The target was a nucleotidyltransferase domain-containing protein from Desulfobulbus sp.

Target sequence: MNDRLLSASGLNVVALDLLRETLAATPMLRRAWLFGSRAKGTARSNSDIDIAVEGLTQSLAVESLRDRLNELPLPYVVDVQSLENIKNAKLSEHISRCGLLLFEGKRDLRDTAV

Starting binder sequence: HEEEEEEEEEEKEEALIEMINQMYDEFKEQIKNGKDPEEVKDFFGKRLEKFVERFASKEKGGEIKKLAIEFFNKIEEQ

Predicted structure:
């Protein structure tokens, strides 16, 4: 998993750890997928980090996560979308086919808290 | 184990050096490409401040700190 992320995404171990730390601290987040150019292996050094998340459907929660990710000391802009709310069929298919699993949370307490 | 922790710390230090150099290279590229200097300075200045706070705020004279100071000076020159 990490080898694909490192080789395809152009993100180093510190960058991945920072992203995962923030994702892990996000309540109700079940999974996060890297998509876009960094998932396809076509990213340039300044390409955005495109993340699709499962478990966050409310716009306020997504915006809060996006803001926190964009506060990280990274040279990248981070975009965050709720996988459940994506209406673009082409985008959904891309994530299904090419998305790289960035984070997966525990299912125990989070599944029962809702 | 100590050997695994030492290797992990060395890899982390190398990644931190790579990140700050990458930030600087991107800063230079955006300036050369004619992006608004005030927007570029704001974007990289904020991130460099957080980088130093997170990774270098308690140390003086280290390679990470030296690179950060040089980068801050370059940002202010714009």
């Amino acid at each position: 998993m990490n080898d694909r992320l490192l080789s395809a995404s152009g993100l180093n171990v510190v960058a991945l750890d920072l992203l995962r730390e923030t994702l892990a601290a996000t309540p109700m987040l079940r999974r996060a997928w890297l998509f876009g150019s960094r998932a396809k292996g076509t990213a340039r050094s300044n390409s955005d980090i495109d993340i699709a998340v499962e478990g966050l459907t409310q716009s306020l929660a997504v915006e809060s996560l996006r803001d926190r990710l964009n506060e990280l000391p990274l040279p990248y802009v981070v975009d965050v979308q709720s996988l459940e709310n994506i209406k673009n069929a082409k985008l959904s298919e891309h994530i299904s086919r090419c998305g790289l699993l960035l984070f997966e949370g525990k299912r125990d307490l989070r599944d029962t808290a809702v | 184990h100590e050997e695994e922790e030492e290797e992990e710390e060395e890899e982390k230090e190398e990644a931190l050096i790579e990140m700050i150099n990458q930030m600087y290279d991107e800063f230079k590229e955006q300036i050369k490409n004619g992006k608004d200097p005030e927007e570029v300075k704001d974007f990289f200045g904020k991130r460099l401040e957080k980088f130093v706070e997170r990774f270098a705020s308690k140390e003086k004279g280290g390679e990470i700190k030296k690179l950060a100071i040089e980068f801050f000076n370059k940002i202010e020159e714009q």

All structures and binding effects described here were predicted by computation, and none should be taken as an experimental finding.

## Candidate 1: position 22

The first replacement was Q to T at position 22, in the binder's first helix. Q22 had hydrogen-bonded to the target's S45 backbone and Y76, also resting against the latter. The replacement was predicted to make the binder stickier toward the target, and this candidate became the running best. T22 gave up those bonds and packed against target P75, suggesting that a compact side chain suited the proline ring.

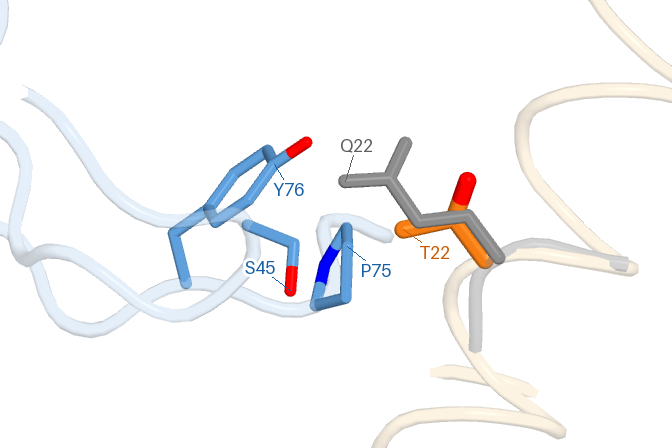
Q to T at position 22 near target S45, P75 and Y76, with the old side chain gray, the new one orange and target residues blue. Dashes in these pictures mark polar contacts in a single prediction; only those that persist from model to model count as bonds in the text.

## Candidate 2: position 23

Next came M to K at position 23, where the methionine lay against the target's P73, L74 and P75. This variant probably bound far less strongly, according to the prediction, and was discarded. It could not be placed reliably on the target, plausibly because a charge was poorly tolerated against this nonpolar loop.

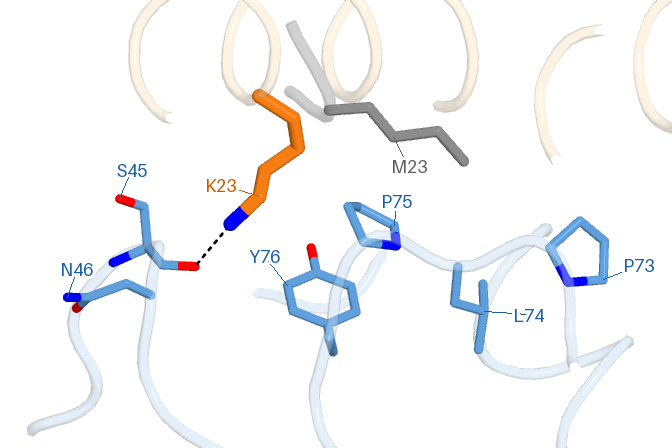
M to K at position 23, with target S45, N46 and P73 to Y76.

## Candidate 3: position 18

E to S at position 18 replaced a first-helix glutamate that only grazed target N12. Next to the running best, the variant was predicted to bind worse, and it was set aside. Serine grazed N12 too, so the contacts did not explain the loss.

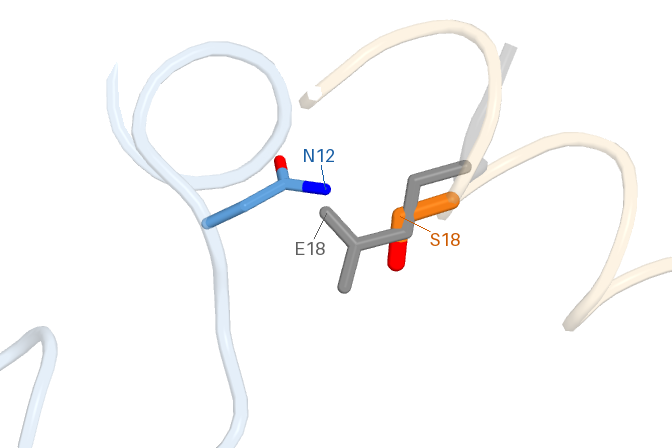
E to S at position 18, beside target N12.

## Candidate 4: position 47

In the binder's second helix, R to Y at position 47 removed an arginine that hydrogen-bonded to the backbone of target N70 and L74. Carrying tyrosine, the binder was impaired in predicted binding, and arginine was retained. No dependable bound arrangement emerged; a rigid ring presumably could not reproduce arginine's bonds to backbone carbonyls.

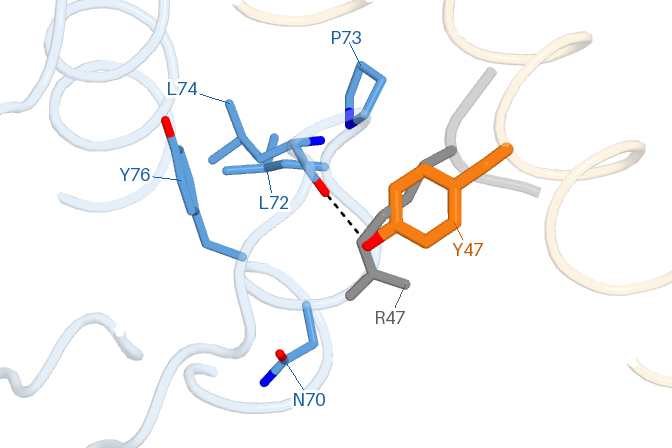
R to Y at position 47, with target N70, L72, P73, L74 and Y76.

## Candidate 5: position 26

E to N at position 26 altered a first-helix residue that rested against target N46. The replacement rendered the modelled binder far stickier, and it joined T22 in the running best. N26 kept that contact and hydrogen-bonded to the target's S45 and P75 backbone, while binder R47 added bonds to the target's N70 side chain and Y76 backbone. The short amide, which can donate hydrogen bonds as well as accept them, apparently fitted between the two target loops.

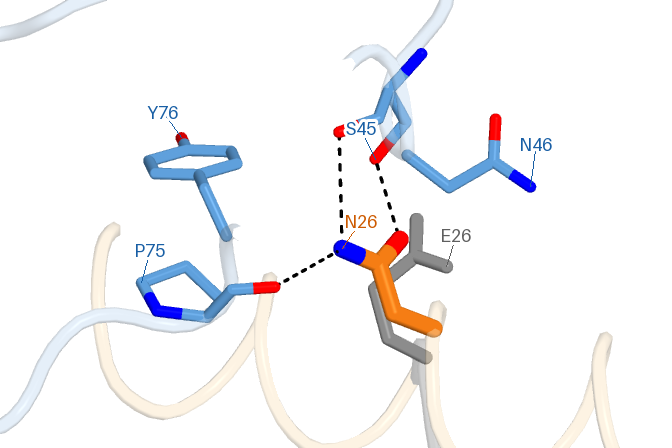
E to N at position 26, among target S45, N46, P75 and Y76.

## Candidate 6: position 47

R to V at position 47 replaced the arginine now bonded to the target's N70 side chain and the backbone of N70, L74 and Y76. The variant was expected to bind far less strongly and was dropped. Valine packed against target P73, but binder M23 lost touch with target P73 and L74. A small nonpolar contact seemed a poor substitute for the hydrogen bonds.

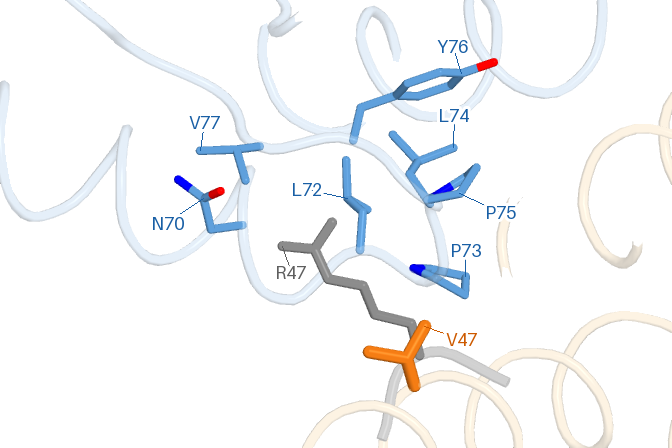
R to V at position 47, with target N70 and L72 to V77.

## Candidate 7: position 43

F to Y at position 43 added a hydroxyl to a second-helix ring that lay against target V77. Compared with the running best, the variant bound worse in the prediction, so phenylalanine stayed. Y43 made no lasting target contact, and neighbouring contacts rearranged. The hydroxyl may have been hard to accommodate beside the nonpolar valine.

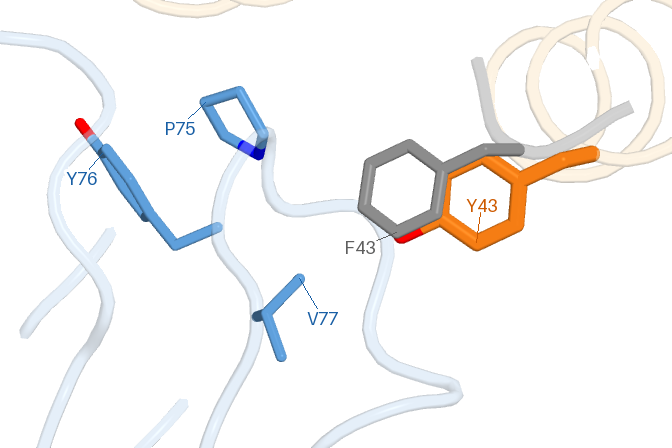
F to Y at position 43, near target P75, Y76 and V77.

## Candidate 8: position 19

M to I at position 19 changed a first-helix residue touching the target's V14, A15 and L74. With isoleucine, the binder was improved in computed binding and became the running best. I19 packed against target N12, V14 and L74, and binder F44 reached target P75, although binder R47 lost its bond to the target's N70 side chain. A shorter, branched residue may have seated the helix more snugly.

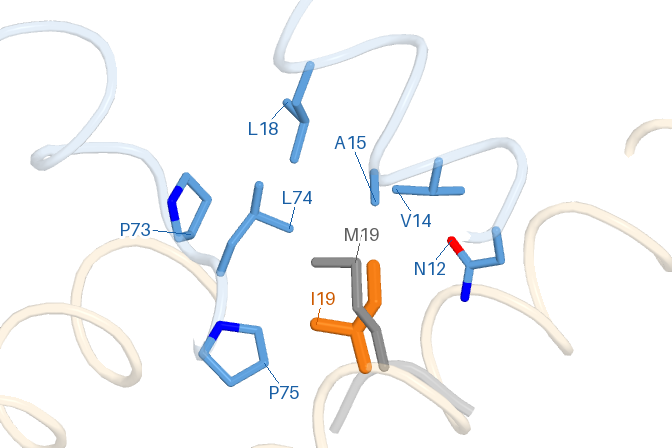
M to I at position 19, with target N12, V14, A15, L18 and P73 to P75.

## Candidate 9: position 47

R to Q at position 47 put a neutral amide in place of the arginine bonded to the backbone of target N70 and L74. This was predicted to leave the binder less sticky, and it was not kept. Glutamine bonded to the target backbone at L72 and L74 instead, while binder F43 and F44 lost their contacts. Hydrogen bonding alone appeared insufficient without arginine's reach or charge.

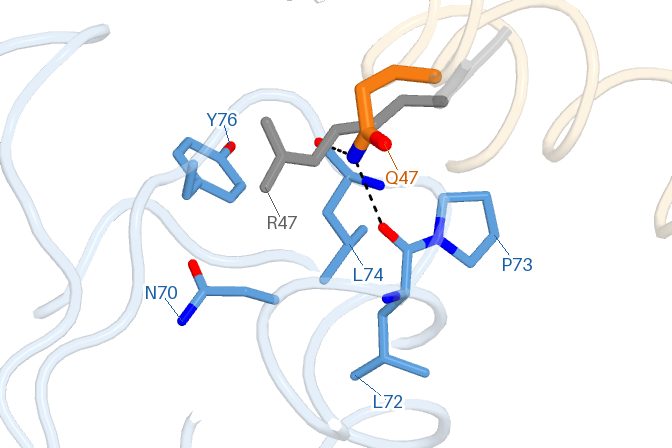
R to Q at position 47, with target N70, L72, P73, L74 and Y76.

## Candidate 10: position 55

F to Y at position 55 modified a second-helix ring resting on target L18. The variant was expected to bind about as strongly, and the running best stood. Tyrosine only brushed target V14 and L18, but binder R54 now packed against L18, perhaps compensating.

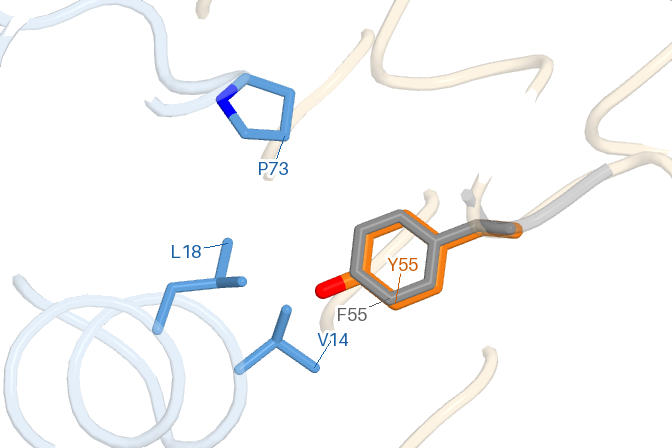
F to Y at position 55, near target V14, L18 and P73.

## Candidate 11: position 33

N to E at position 33 affected a first-helix residue with no persistent target contact. Next to the running best, the variant was predicted to bind about equally well and was not adopted. Glutamate made no lasting contact either, so its charge was probably too remote to matter.

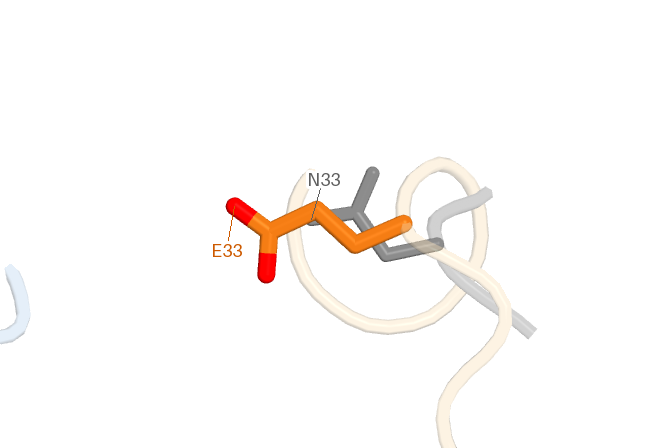
N to E at position 33, with no target residue close enough to be drawn.

## Candidate 12: position 29

E to L at position 29 replaced a first-helix glutamate that formed a salt bridge with target R44. Carrying leucine, the binder was essentially unchanged in modelled binding, and glutamate remained. Leucine merely skimmed target N46, while binder N26 gained a bond to the target's S45 backbone. The salt bridge thus seemed dispensable.

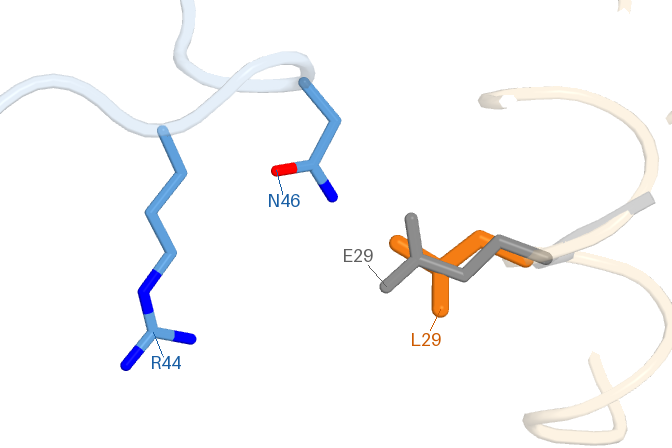
E to L at position 29, beside target R44 and N46.

## Candidate 13: position 47

R to S at position 47 shortened the side chain bonded to the backbone of target N70 and L74. The replacement made the binder far less sticky in the prediction and was rejected. Serine held no steady contact, and binder N26 and F43 lost their links to target S45 and V77, respectively. Like valine, it was presumably too short to bridge to the target backbone.

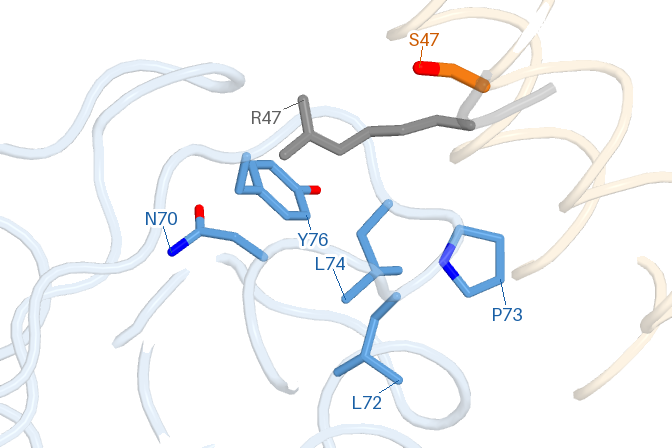
R to S at position 47, with target N70, L72, P73, L74 and Y76.

## Candidate 14: position 23

M to L at position 23 exchanged the methionine spanning target P73, L74 and P75 for another nonpolar residue. The variant was predicted to bind less strongly, so methionine stayed. Leucine touched L74 and P75 but missed P73. Together with the lysine result, this suggested that the loop favored a side chain both nonpolar and long enough to follow its contour.

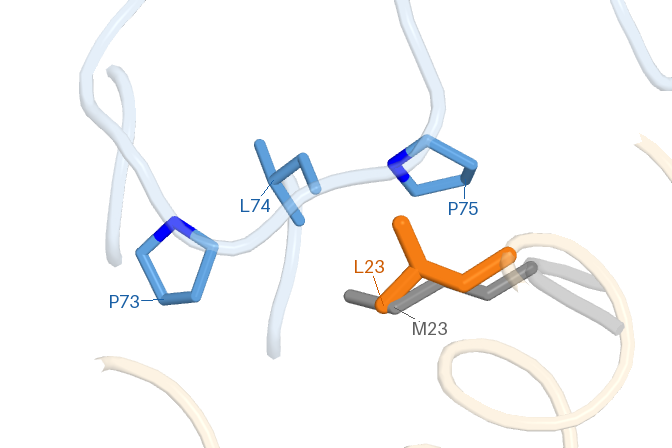
M to L at position 23, against target P73, L74 and P75.

## Candidate 15: position 12

K to L at position 12 replaced a first-helix lysine in marginal contact with target V14. Against the running best, the variant was computed to bind about as well and was not carried forward. Leucine's contact with V14 was just as faint, which likely left its nonpolar surface unused.

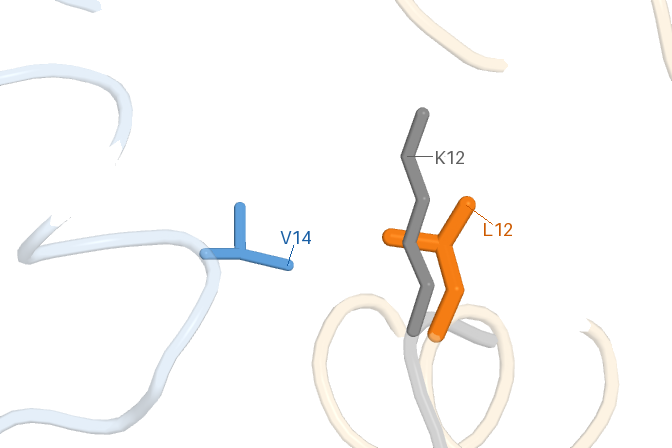
K to L at position 12, near target V14.

## Candidate 16: position 51

F to W at position 51 enlarged a second-helix ring packed against target P73. With tryptophan, the binder was impaired in predicted binding, and phenylalanine was kept. W51 still met P73, but binder N26, E29 and F44 lost their links to target S45, R44 and P75, respectively. The larger ring may have shifted the binder, although those losses did not establish the cause.

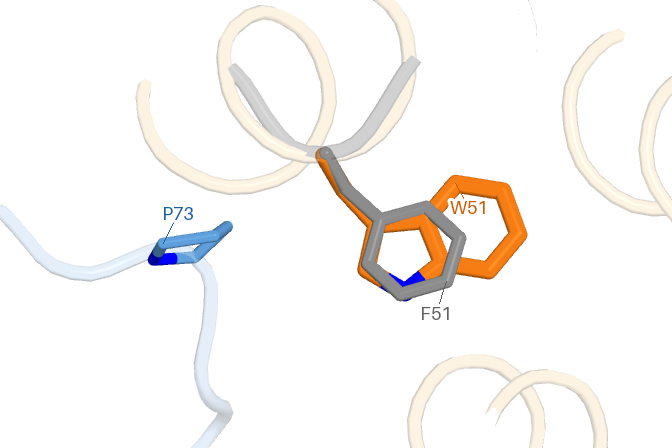
F to W at position 51, against target P73.

## Candidate 17: position 18

E to F at position 18 replaced a glutamate that by now hydrogen-bonded to target N12. The modelled binder was neither appreciably more nor less sticky, and the running best was retained. Phenylalanine lightly touched target G10, N12 and Y76. The same links disappeared elsewhere as with W51, so their loss need not have been costly. Since serine had fared worse earlier, side-chain size or helix-forming tendency may have mattered here more than charge.

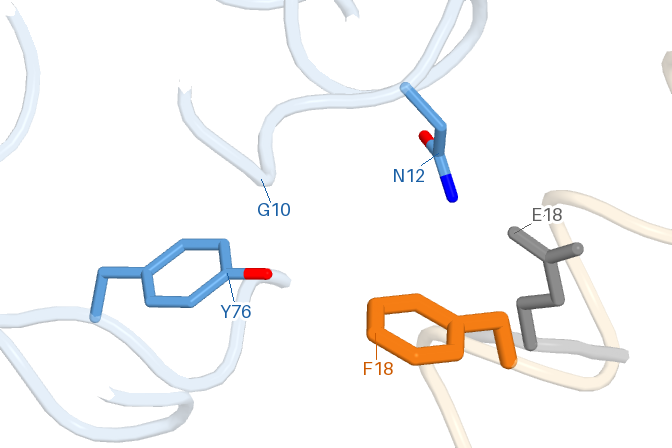
E to F at position 18, near target G10, N12 and Y76.

## Candidate 18: position 16

L to N at position 16 introduced a polar residue where the first helix leaned on target V14. The variant was expected to bind about as strongly and was not taken up. Asparagine scarcely reached V14, but binder K12 now packed against it, possibly filling the gap.

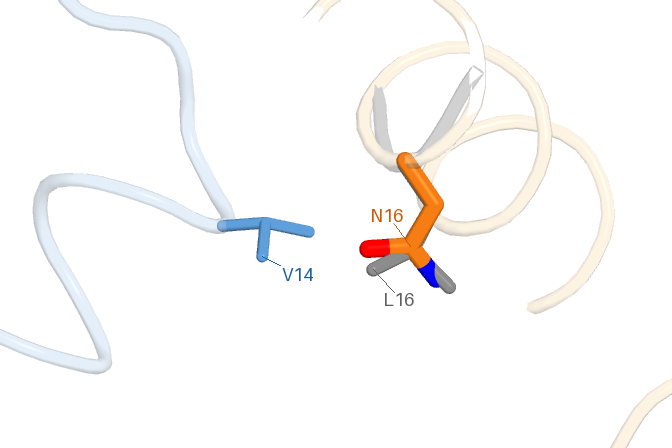
L to N at position 16, beside target V14.

## Candidate 19: position 19

I to T at position 19 replaced the isoleucine lying against target N12, V14 and L74. Next to the running best, the variant was predicted to bind about equally well, and isoleucine stayed. Threonine traded that packing for a hydrogen bond to N12. Both residues branch close to the backbone, so compact shape, more than nonpolar character, may have distinguished them from methionine.

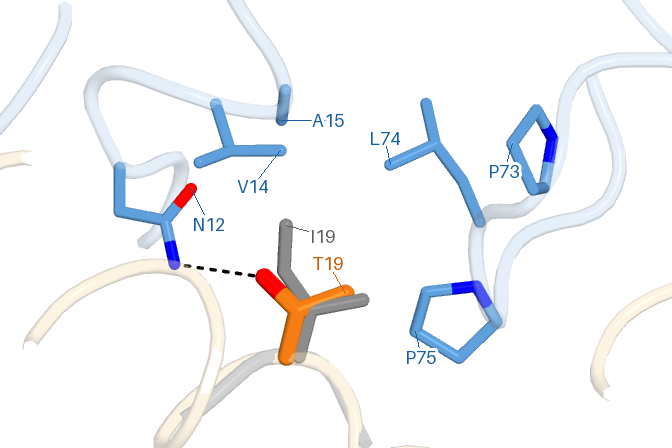
I to T at position 19, with target N12, V14, A15 and P73 to P75.

## The resulting design and the target's preferences

The best design overall was candidate 8, which combined Q to T at position 22, E to N at position 26 and M to I at position 19. It was predicted to bind far better than the starting design, and its interface was modelled with confidence.

Final binder sequence: HEEEEEEEEEEKEEALIEIINTMYDNFKEQIKNGKDPEEVKDFFGKRLEKFVERFASKEKGGEIKKLAIEFFNKIEEQ

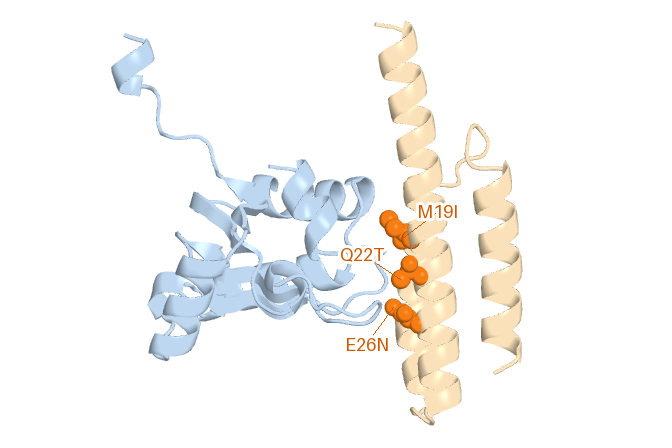
The final complex, with the target pale blue, the binder pale orange and side chains that differ from the start shown as orange spheres.

The predictions favored a binder that surrounded the target's P73 to V77 loop with closely fitted nonpolar side chains: methionine at position 23 and phenylalanine at 43 and 51. Arginine at 47, bonded to the backbone of target N70 and L74, was preferred to every alternative tried. Along the first helix, the predictions favored compact residues: isoleucine or threonine at 19 near target N12, threonine at 22 against target P75, and especially asparagine at 26 beside target S45 and N46.

Binder positions 12, 16, 29, 33 and 55 tolerated the single replacement tried at each, without predicted gain. The choices to avoid, on the same computed evidence, were lysine or leucine at 23, enlarged rings at 43 or 51, serine at 18, and the loss of arginine at 47, particularly to a short side chain.